Nanobody variants against a Pediococcus cyclophilin-like protein

The target is a cyclophilin-like domain-containing protein from Pediococcus, possibly just one domain of it: MKITFNESAYLLEPEKNHTAAAIQKKFPQTLTLQRRGDIEYYAKLAFQPVTVGVTTTAQIHAGGLYYYEDWNVLSFQLQGADITPFKMIYLGELESTFVRLLRDAQSELTVKLSND

The starting nanobody, numbered sequentially along the chain: EVQLVESGGRLVRTGGSLRLSCAASGSISILLFLGWFRQAPGKEREVVALILSIFGALWHADFVKGRFTISRDNAKNTVYLQMNSLKPEDTAVYYCAASRTGVTSWYWGQGTQVTVSS

Structure prediction before any mutation:
């Protein structure tokens, strides 16, 4: 899978779970990402992927792509955190060059998520 | 740095309602958590409700679900705790709290006393 930003492509390494697979079935998706401090970029999905039985985590790391069910958002994490008692679904790993680019990027971005 | 100032604590009857306020100032854009803790005399401080600043997600402890509601006014940088159906066991000092990471240091307000009489 890949992320296209400013006509450059970056690797997205998917996690094997039903939620990640459900999101991939909706690709390609063009998302407008909103920045939140030095913590994340996020975008609300226009659809609700299945989450039943999928493992969640409160341990967040920089470079992870996550799904937060209660708000139906994708989160592109720039920083590690323990978000207990909250939980997200890990969807996969962002290429490190893309994460570094995001750290210095503007408050609103457009990206395209697509299958290989 | 972050500063937190609580207000609104007072004496109320069992079954009554009360709204606590917390004005937040300083470097609040870096905070992961905003919320409310409480401490009754002789007891450990316990979490009541949290806002996860990443998305504005809300969490309430089981002992207050359906009775207390945390909310936020971004324009005023104020966090609220609406407390309904108050019980004597809700008597405590309520603290506004914030954390950058959730794991280590928390910023604390001075606390506001809530007393629920029979």
């Amino acid at each position: 899978m890949k992320i296209t930003f400013n006509e450059s492509a970056y690797l997205l390494e998917p996690e094997k779970n039903h939620t990640a697979a459900a999101i991939q079935k909706k690709f390609p998706q063009t998302l407008t990402l909103q920045r939140r401090g030095d913590i994340e970029y996020y975008a609300k999905l226009a659809f609700q992927p299945v989450t039943v039985g999928v493992t969640t985590t409160a341990q967040i790391h920089a470079g992870g792509l996550y799904y937060y069910e209660d708000w139906n958002v994708l989160s592109f994490q720039l920083q590690g955190a323990d978000i207990t008692p909250f939980k997200m679904i890990y969807l996969g790993e962002l290429e490190s060059t893309f994460v570094r680019l995001l750290r210095d990027a503007q408050s609103e971005l457009t990206v395209k998520l697509s299958n290989d | 740095e972050v500063q937190l100032v609580e207000s609104g604590g007072r004496l109320v009857r069992t079954g009554g309602s009360l709204r606590l306020s917390c004005a937040a100032s300083g470097s609040i854009s870096i905070l992961l958590f905003l919320g409310w803790f409480r401490q009754a005399p002789g007891k450990e401080r316990e979490v009541v409700a949290l806002i996860l600043s990443i998305f504005g997600a809300l969490w309430h402890a089981d002992f207050v679900k359906g009775r207390f509601t945390i909310s936020r006014d971004n324009a005023k940088n104020t966090v609220y705790l609406q407390m309904n159906s108050l019980k004597p066991e809700d008597t405590a000092v309520y603290y506004c709290a914030a954390s950058r990471t959730g794991v280590t240091s928390w910023y604390w307000g001075q606390g506001t006393q809530v007393t629920v009489s029979s």

All structures and binding effects here are computed predictions that only experiments could confirm.

Trial 1. Two swaps go into the nanobody's CDR2: L to R at position 50 and G to R at position 56. The starting design, our first parent, has no reliable placement on the target, so neither old residue has contacts we can assign. From what the model says, the pair likely diminishes binding. The variant cannot be placed either, which leaves no structural explanation for the cost of these long, positively charged side chains.

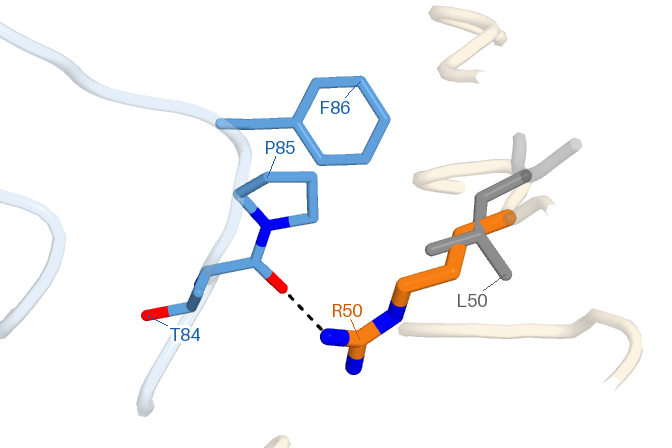
L to R at position 50, with the old side chain gray, the new one orange and target residues T84, P85 and F86 blue. Dashes in these pictures mark polar contacts in a single prediction; the discussion ignores those that don't recur across predictions.

Trial 2. Still in CDR2, we have F to N at position 55 and W to Y at position 59, again with no dependable contacts for the old residues. The prediction is probably a worse binder, and the parent stays. The pose remains unresolved. Both swaps reduce aromatic surface, which may matter, but we cannot separate their effects.

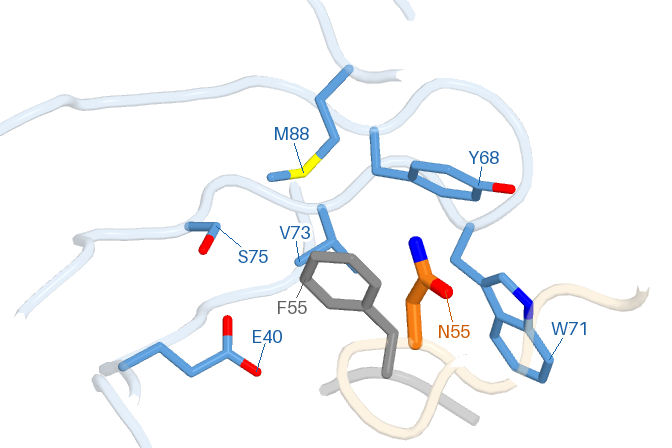
F to N at position 55, with target residues E40, Y68, W71, V73 and M88.

Trial 3. This swap is I to S at position 54 in CDR2, where the isoleucine's partners are unknown. Following it, the complex is predicted to be more stable, and the variant becomes the parent. A credible pose now appears, with S54 against the target's R36 and E40. A small polar side chain plausibly sits comfortably beside those charges, though that need not exclude a larger one.

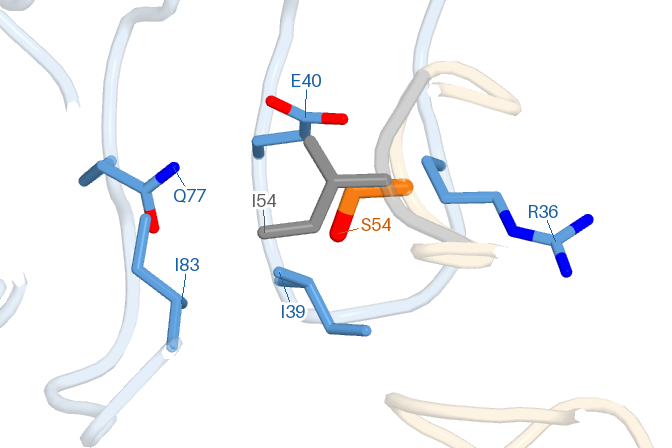
I to S at position 54, with target residues R36, I39 and E40.

Trial 4. The CDR2 swaps are G to I at position 56 and A to D at position 57. In the parent, G56 grazes the target's W71, while A57 rests against its Y68, W71 and F86. The model suggests that binding likely weakens, so neither is kept. The variant has no trustworthy pose. A carboxylate would be costly to bury among aromatic rings, and isoleucine restricts the backbone more than glycine, so either could be responsible.

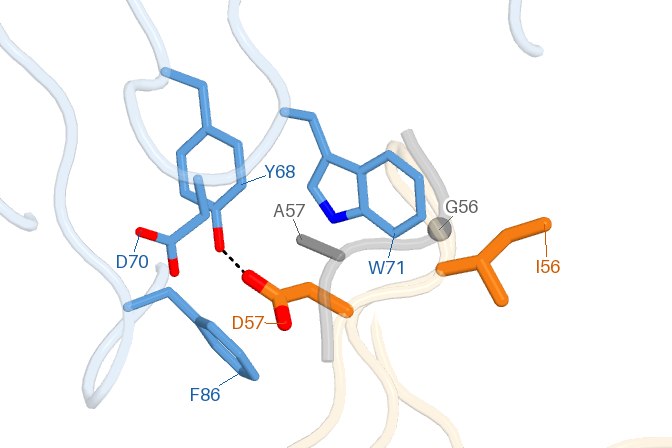
G to I at position 56 and A to D at position 57, with target residues Y68, D70, W71 and F86.

Trial 5. Here CDR2 takes L to F at position 52 and A to F at position 57. L52 leans on the target's F86, which A57 also meets along with Y68 and W71. By the calculation, this is probably a poorer binder than the parent. It no longer docks convincingly. Phenylalanine is chemically suited to an aromatic patch, so I suspect there is too little room for one or both rings.

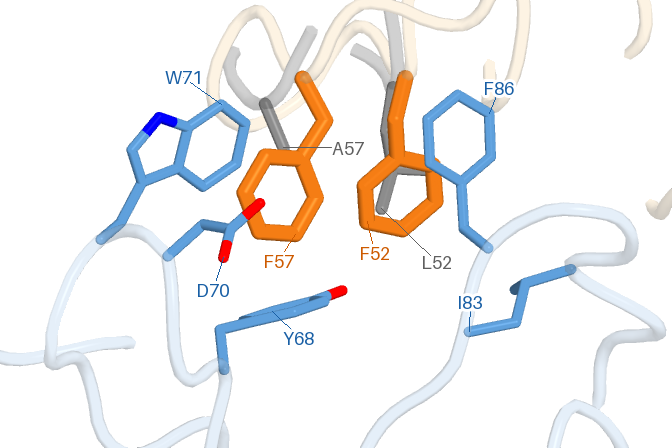
L to F at position 52 and A to F at position 57, with target residues Y68, W71, I83 and F86.

Trial 6. Further along CDR2 come L to F at position 58 and W to L at position 59. L58 only brushes the target's Y68, W71 and F86, whereas W59 lies against its P85 and F86. After these swaps, the modelled complex is less stable, and the parent stands. The new contacts are uncertain. Leucine may be a poor substitute for tryptophan's broad face, although the added bulk at 58 could also contribute.

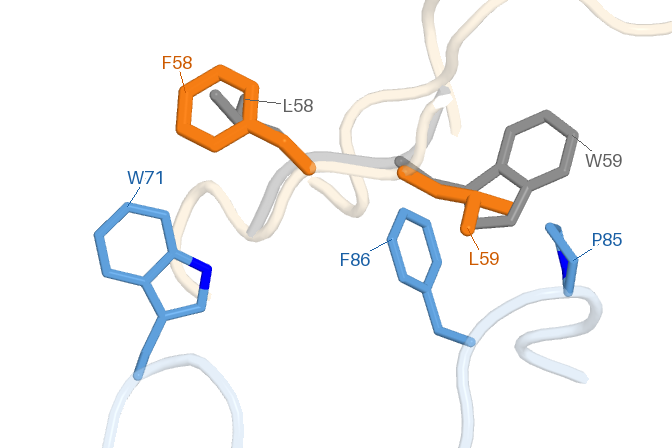
L to F at position 58 and W to L at position 59, with target residues W71, P85 and F86.

Trial 7. W to Q at position 59 in CDR2 is paired with G to L at position 102 in CDR3. W59 covers the target's P85 and F86, and G102 just reaches its D82. According to the model, binding likely falls sharply, and both swaps are dropped. No clear pose survives. Losing ring stacking against proline and phenylalanine is a reasonable explanation, but leucine might also distort CDR3.

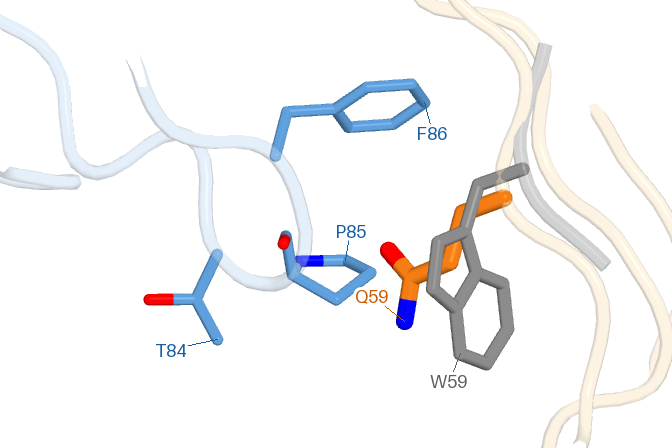
W to Q at position 59, with the variant laid onto the parent's pose beside target residues T84, P85 and F86.

Trial 8. This trial combines S to I at position 54 in CDR2 with V to D at position 103 in CDR3. S54 contacts the target's R36 and E40, and V103 its D82. The computed result is probably a neutral change, so the parent is retained. I54 settles against target I39 and E40, the backbone of binder F55 gains a hydrogen bond to E40, and D103 has no lasting contact, perhaps being repelled by D82. Isoleucine can evidently fit at 54, and the contacts do not explain why reversing trial 3 costs nothing apparent in this company.

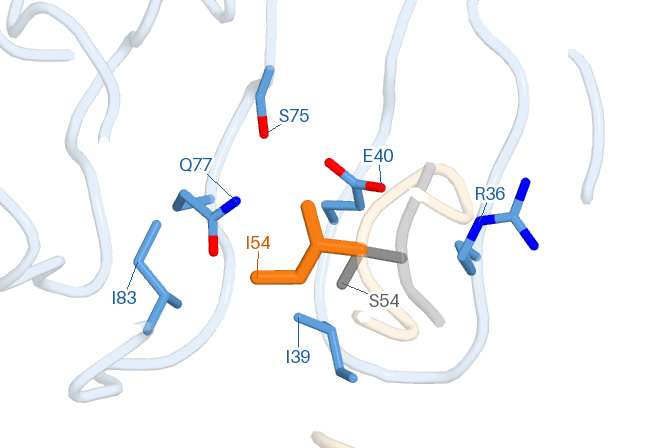
S to I at position 54, with target residues R36, I39 and E40.

Trial 9. The swaps are L to M at position 32 in CDR1 and F to L at position 55 in CDR2. L32 touches the target's I83, and F55 nestles among its E40, Y42, Y68, V73 and M88. With both in place, the predicted complex is less stable, and we keep the parent. The variant's placement is unreliable. Both positions stay hydrophobic, so shape is the likelier issue: leucine may underfill the space the ring occupied.

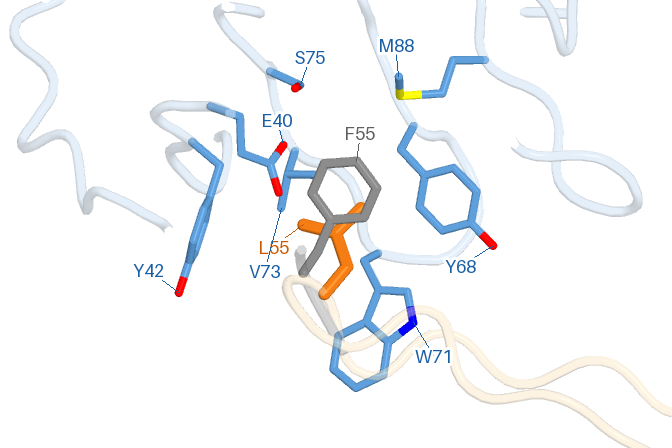
F to L at position 55, with target residues E40, Y42, Y68, V73 and M88.

Trial 10. CDR2 receives F to G at position 55 and G to D at position 56. F55 occupies the pocket around the target's Y42, Y68, V73 and M88, with G56 at the edge of target W71. The model indicates that the pair likely reduces binding, and it is set aside. There is no firm pose to inspect. Glycine would leave the pocket empty, and aspartate would put a charge beside an aromatic surface; both could hurt.

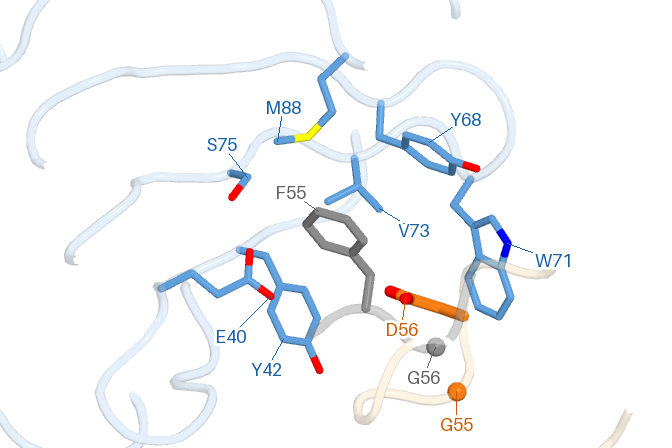
F to G at position 55 and G to D at position 56, laid onto the parent's pose with target residues Y42, Y68, W71, V73 and M88.

Trial 11. Now we have L to S at position 52 and S to I at position 54, both in CDR2. L52 meets the target's F86, and S54 its R36 and E40. This is probably a weaker binder by prediction, so the parent is unchanged. The pose becomes indeterminate. Since I54 is tolerated in trial 8, lost hydrophobic contact at 52 is a natural suspect, but trial 3 keeps me from clearing the isoleucine.

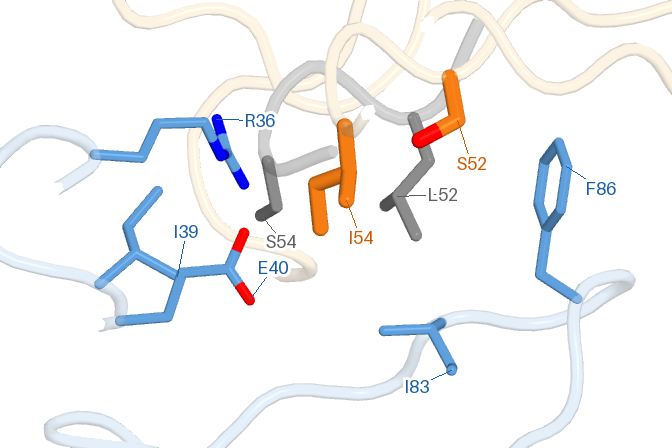
L to S at position 52 and S to I at position 54, with target residues R36, I39, E40, I83 and F86.

Trial 12. L to Y at position 32 in CDR1 accompanies A to P at position 57 in CDR2. L32 rests on the target's I83, and A57 on its Y68, W71 and F86. Following these swaps, the complex is computed to be more stable, and both pass into the new parent. Y32 keeps I83, extends to target I39, G80 and A81, and hydrogen bonds to Q77. P57 retains alanine's partners, and binder V103 picks up target T84. Tyrosine's reach and hydroxyl offer the visible explanation, but proline may also help by stiffening the loop.

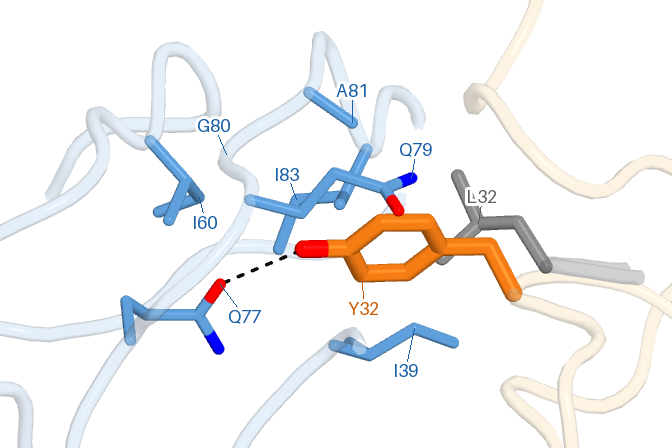
L to Y at position 32, with target residues I39, Q77, G80, A81 and I83.

Trial 13. Adjacent CDR2 residues change, L to A at position 52 and S to N at position 53. L52 now spans the target's I83 and F86, while S53 has a backbone hydrogen bond to its R36. From what the model says, binding likely drops a great deal, and the parent stays. No dependable contacts can be read. Alanine may be too short to reach the hydrophobic patch, echoing serine in trial 11, although this trial alone cannot assign the loss.

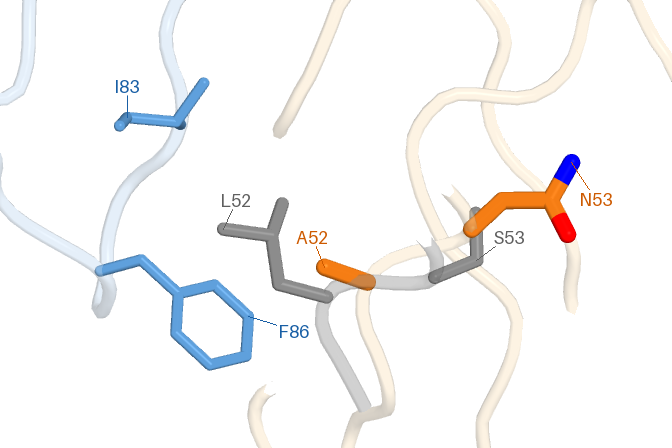
L to A at position 52 and S to N at position 53, with target residues I83 and F86.

Trial 14. I to S at position 30 in CDR1 comes with S to N at position 53 in CDR2. I30 makes only glancing contact with the target's I39, and S53 has its backbone hydrogen bond to target R36. The prediction is probably a much better binder, and it becomes the parent. The S30 backbone hydrogen bonds to target Q79, N53 to R36, and the F55 backbone to E40. Meanwhile, binder S54 loses a hydrogen bond to E40, and V103 leaves target T84. The rearranged polar network plausibly accounts for the gain, though neither swap can claim it alone. Finding N53 here also points to alanine as the trouble in trial 13.

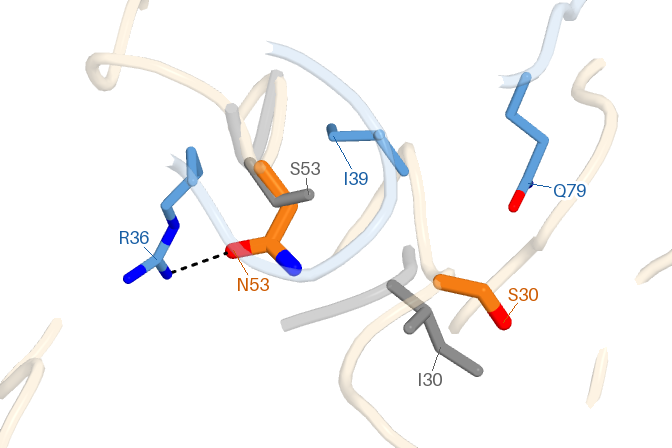
I to S at position 30 and S to N at position 53, with the old binder laid onto the new pose beside target residues R36, I39 and Q79.

Trial 15. The swap is S to R at position 30 in CDR1, where serine hydrogen bonds through its backbone to the target's Q79. Afterwards, the modelled complex is about equally stable, so the parent keeps serine. R30 preserves the backbone bond and adds side-chain hydrogen bonding and packing with Q79, while binder S29 gains packing against target D38. The cost of ordering and desolvating a long, charged side chain may cancel those additions.

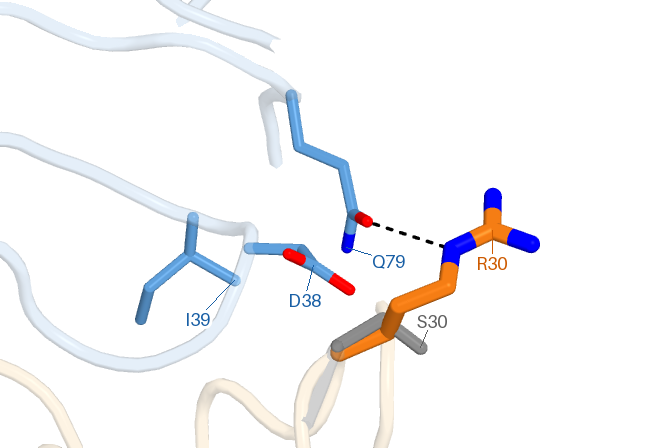
S to R at position 30, with target residues D38, I39 and Q79.

Trial 16. We take F to V at position 33 in CDR1 and F to I at position 55 in CDR2. F33 lies on the target's I83 and F86. F55 contacts its Y42, Y68, W71, V73 and M88, with a backbone hydrogen bond to E40. In the model, the pair likely lessens binding, and neither is carried forward. V33 scarcely reaches F86, and I55 holds only Y42, W71 and V73. Binder S54 trades packing against E40 for a hydrogen bond. The smaller, branched side chains seem unable to cover what the rings did.

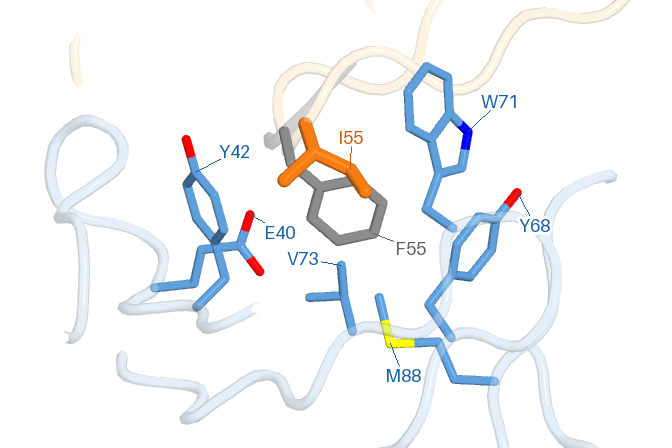
F to I at position 55, with target residues E40, Y42, Y68, W71, V73 and M88.

Trial 17. CDR1 takes S to I at position 29. S29 holds the target's D38 through both backbone-to-backbone and side-chain hydrogen bonding. Following this swap, the complex is predicted to be far less stable, and the parent stays. I29 keeps the backbone pairing and lies against D38, but has no hydroxyl to offer it. Binder S30 gains a hydrogen bond to D38, while V103 loses contact with target D82. The likely cost is putting hydrocarbon beside a carboxylate that had a polar partner.

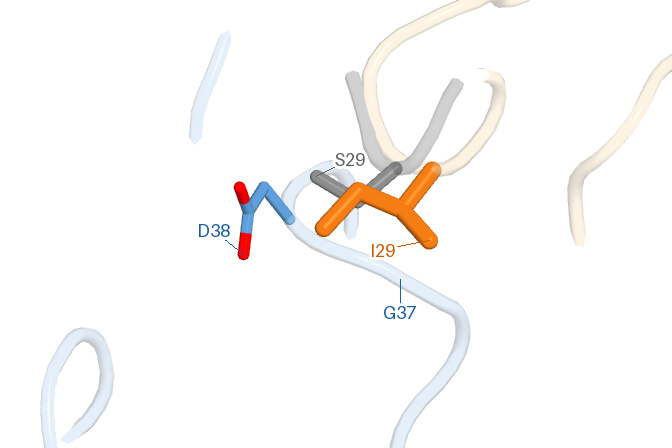
S to I at position 29, with target residues G37 and D38.

The best design overall comes from trial 14 and is predicted to bind far better than the start, with a well-defined interface. It carries I to S at position 30, L to Y at 32, S to N at 53, I to S at 54 and A to P at 57.

Its sequence is: EVQLVESGGRLVRTGGSLRLSCAASGSISSLYFLGWFRQAPGKEREVVALILNSFGPLWHADFVKGRFTISRDNAKNTVYLQMNSLKPEDTAVYYCAASRTGVTSWYWGQGTQVTVSS

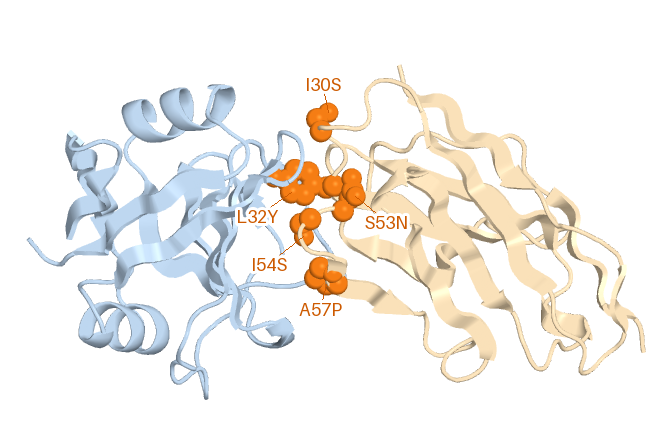
The whole final complex, with the target pale blue, the binder pale orange and side chains that differ from the start as orange spheres.

For this target, the predictions favor a closely fitted hydrophobic center. That means an aromatic F55 in the pocket formed by the target's Y42, Y68, W71, V73 and M88, and a compact residue such as P57 against its Y68 and F86. The binder's F33, L50, L52 and W59 cover the target loop bearing I83, P85 and F86, while Y32 combines broad packing with hydrogen bonds to target Q77 and the G80 backbone.

Around that center, they favor polar partners: serine at 29 for target D38, asparagine at 53 for target R36 and, less strictly, serine at 54 beside target E40. Backbone hydrogen bonds tie binder positions 30 and 101 to target Q79 and D82, respectively, and position 30 accepts serine or arginine. Framework R72 sits near the target's like-charged R36, a possible but untested liability.

The predictions argue against isoleucine at 29, shrinking the rings at 33, 55 or 59, resizing L52, and adding large or charged side chains at 56 or 57. The warning at 29 rests on an isolated swap, while the others are inferred from pairs.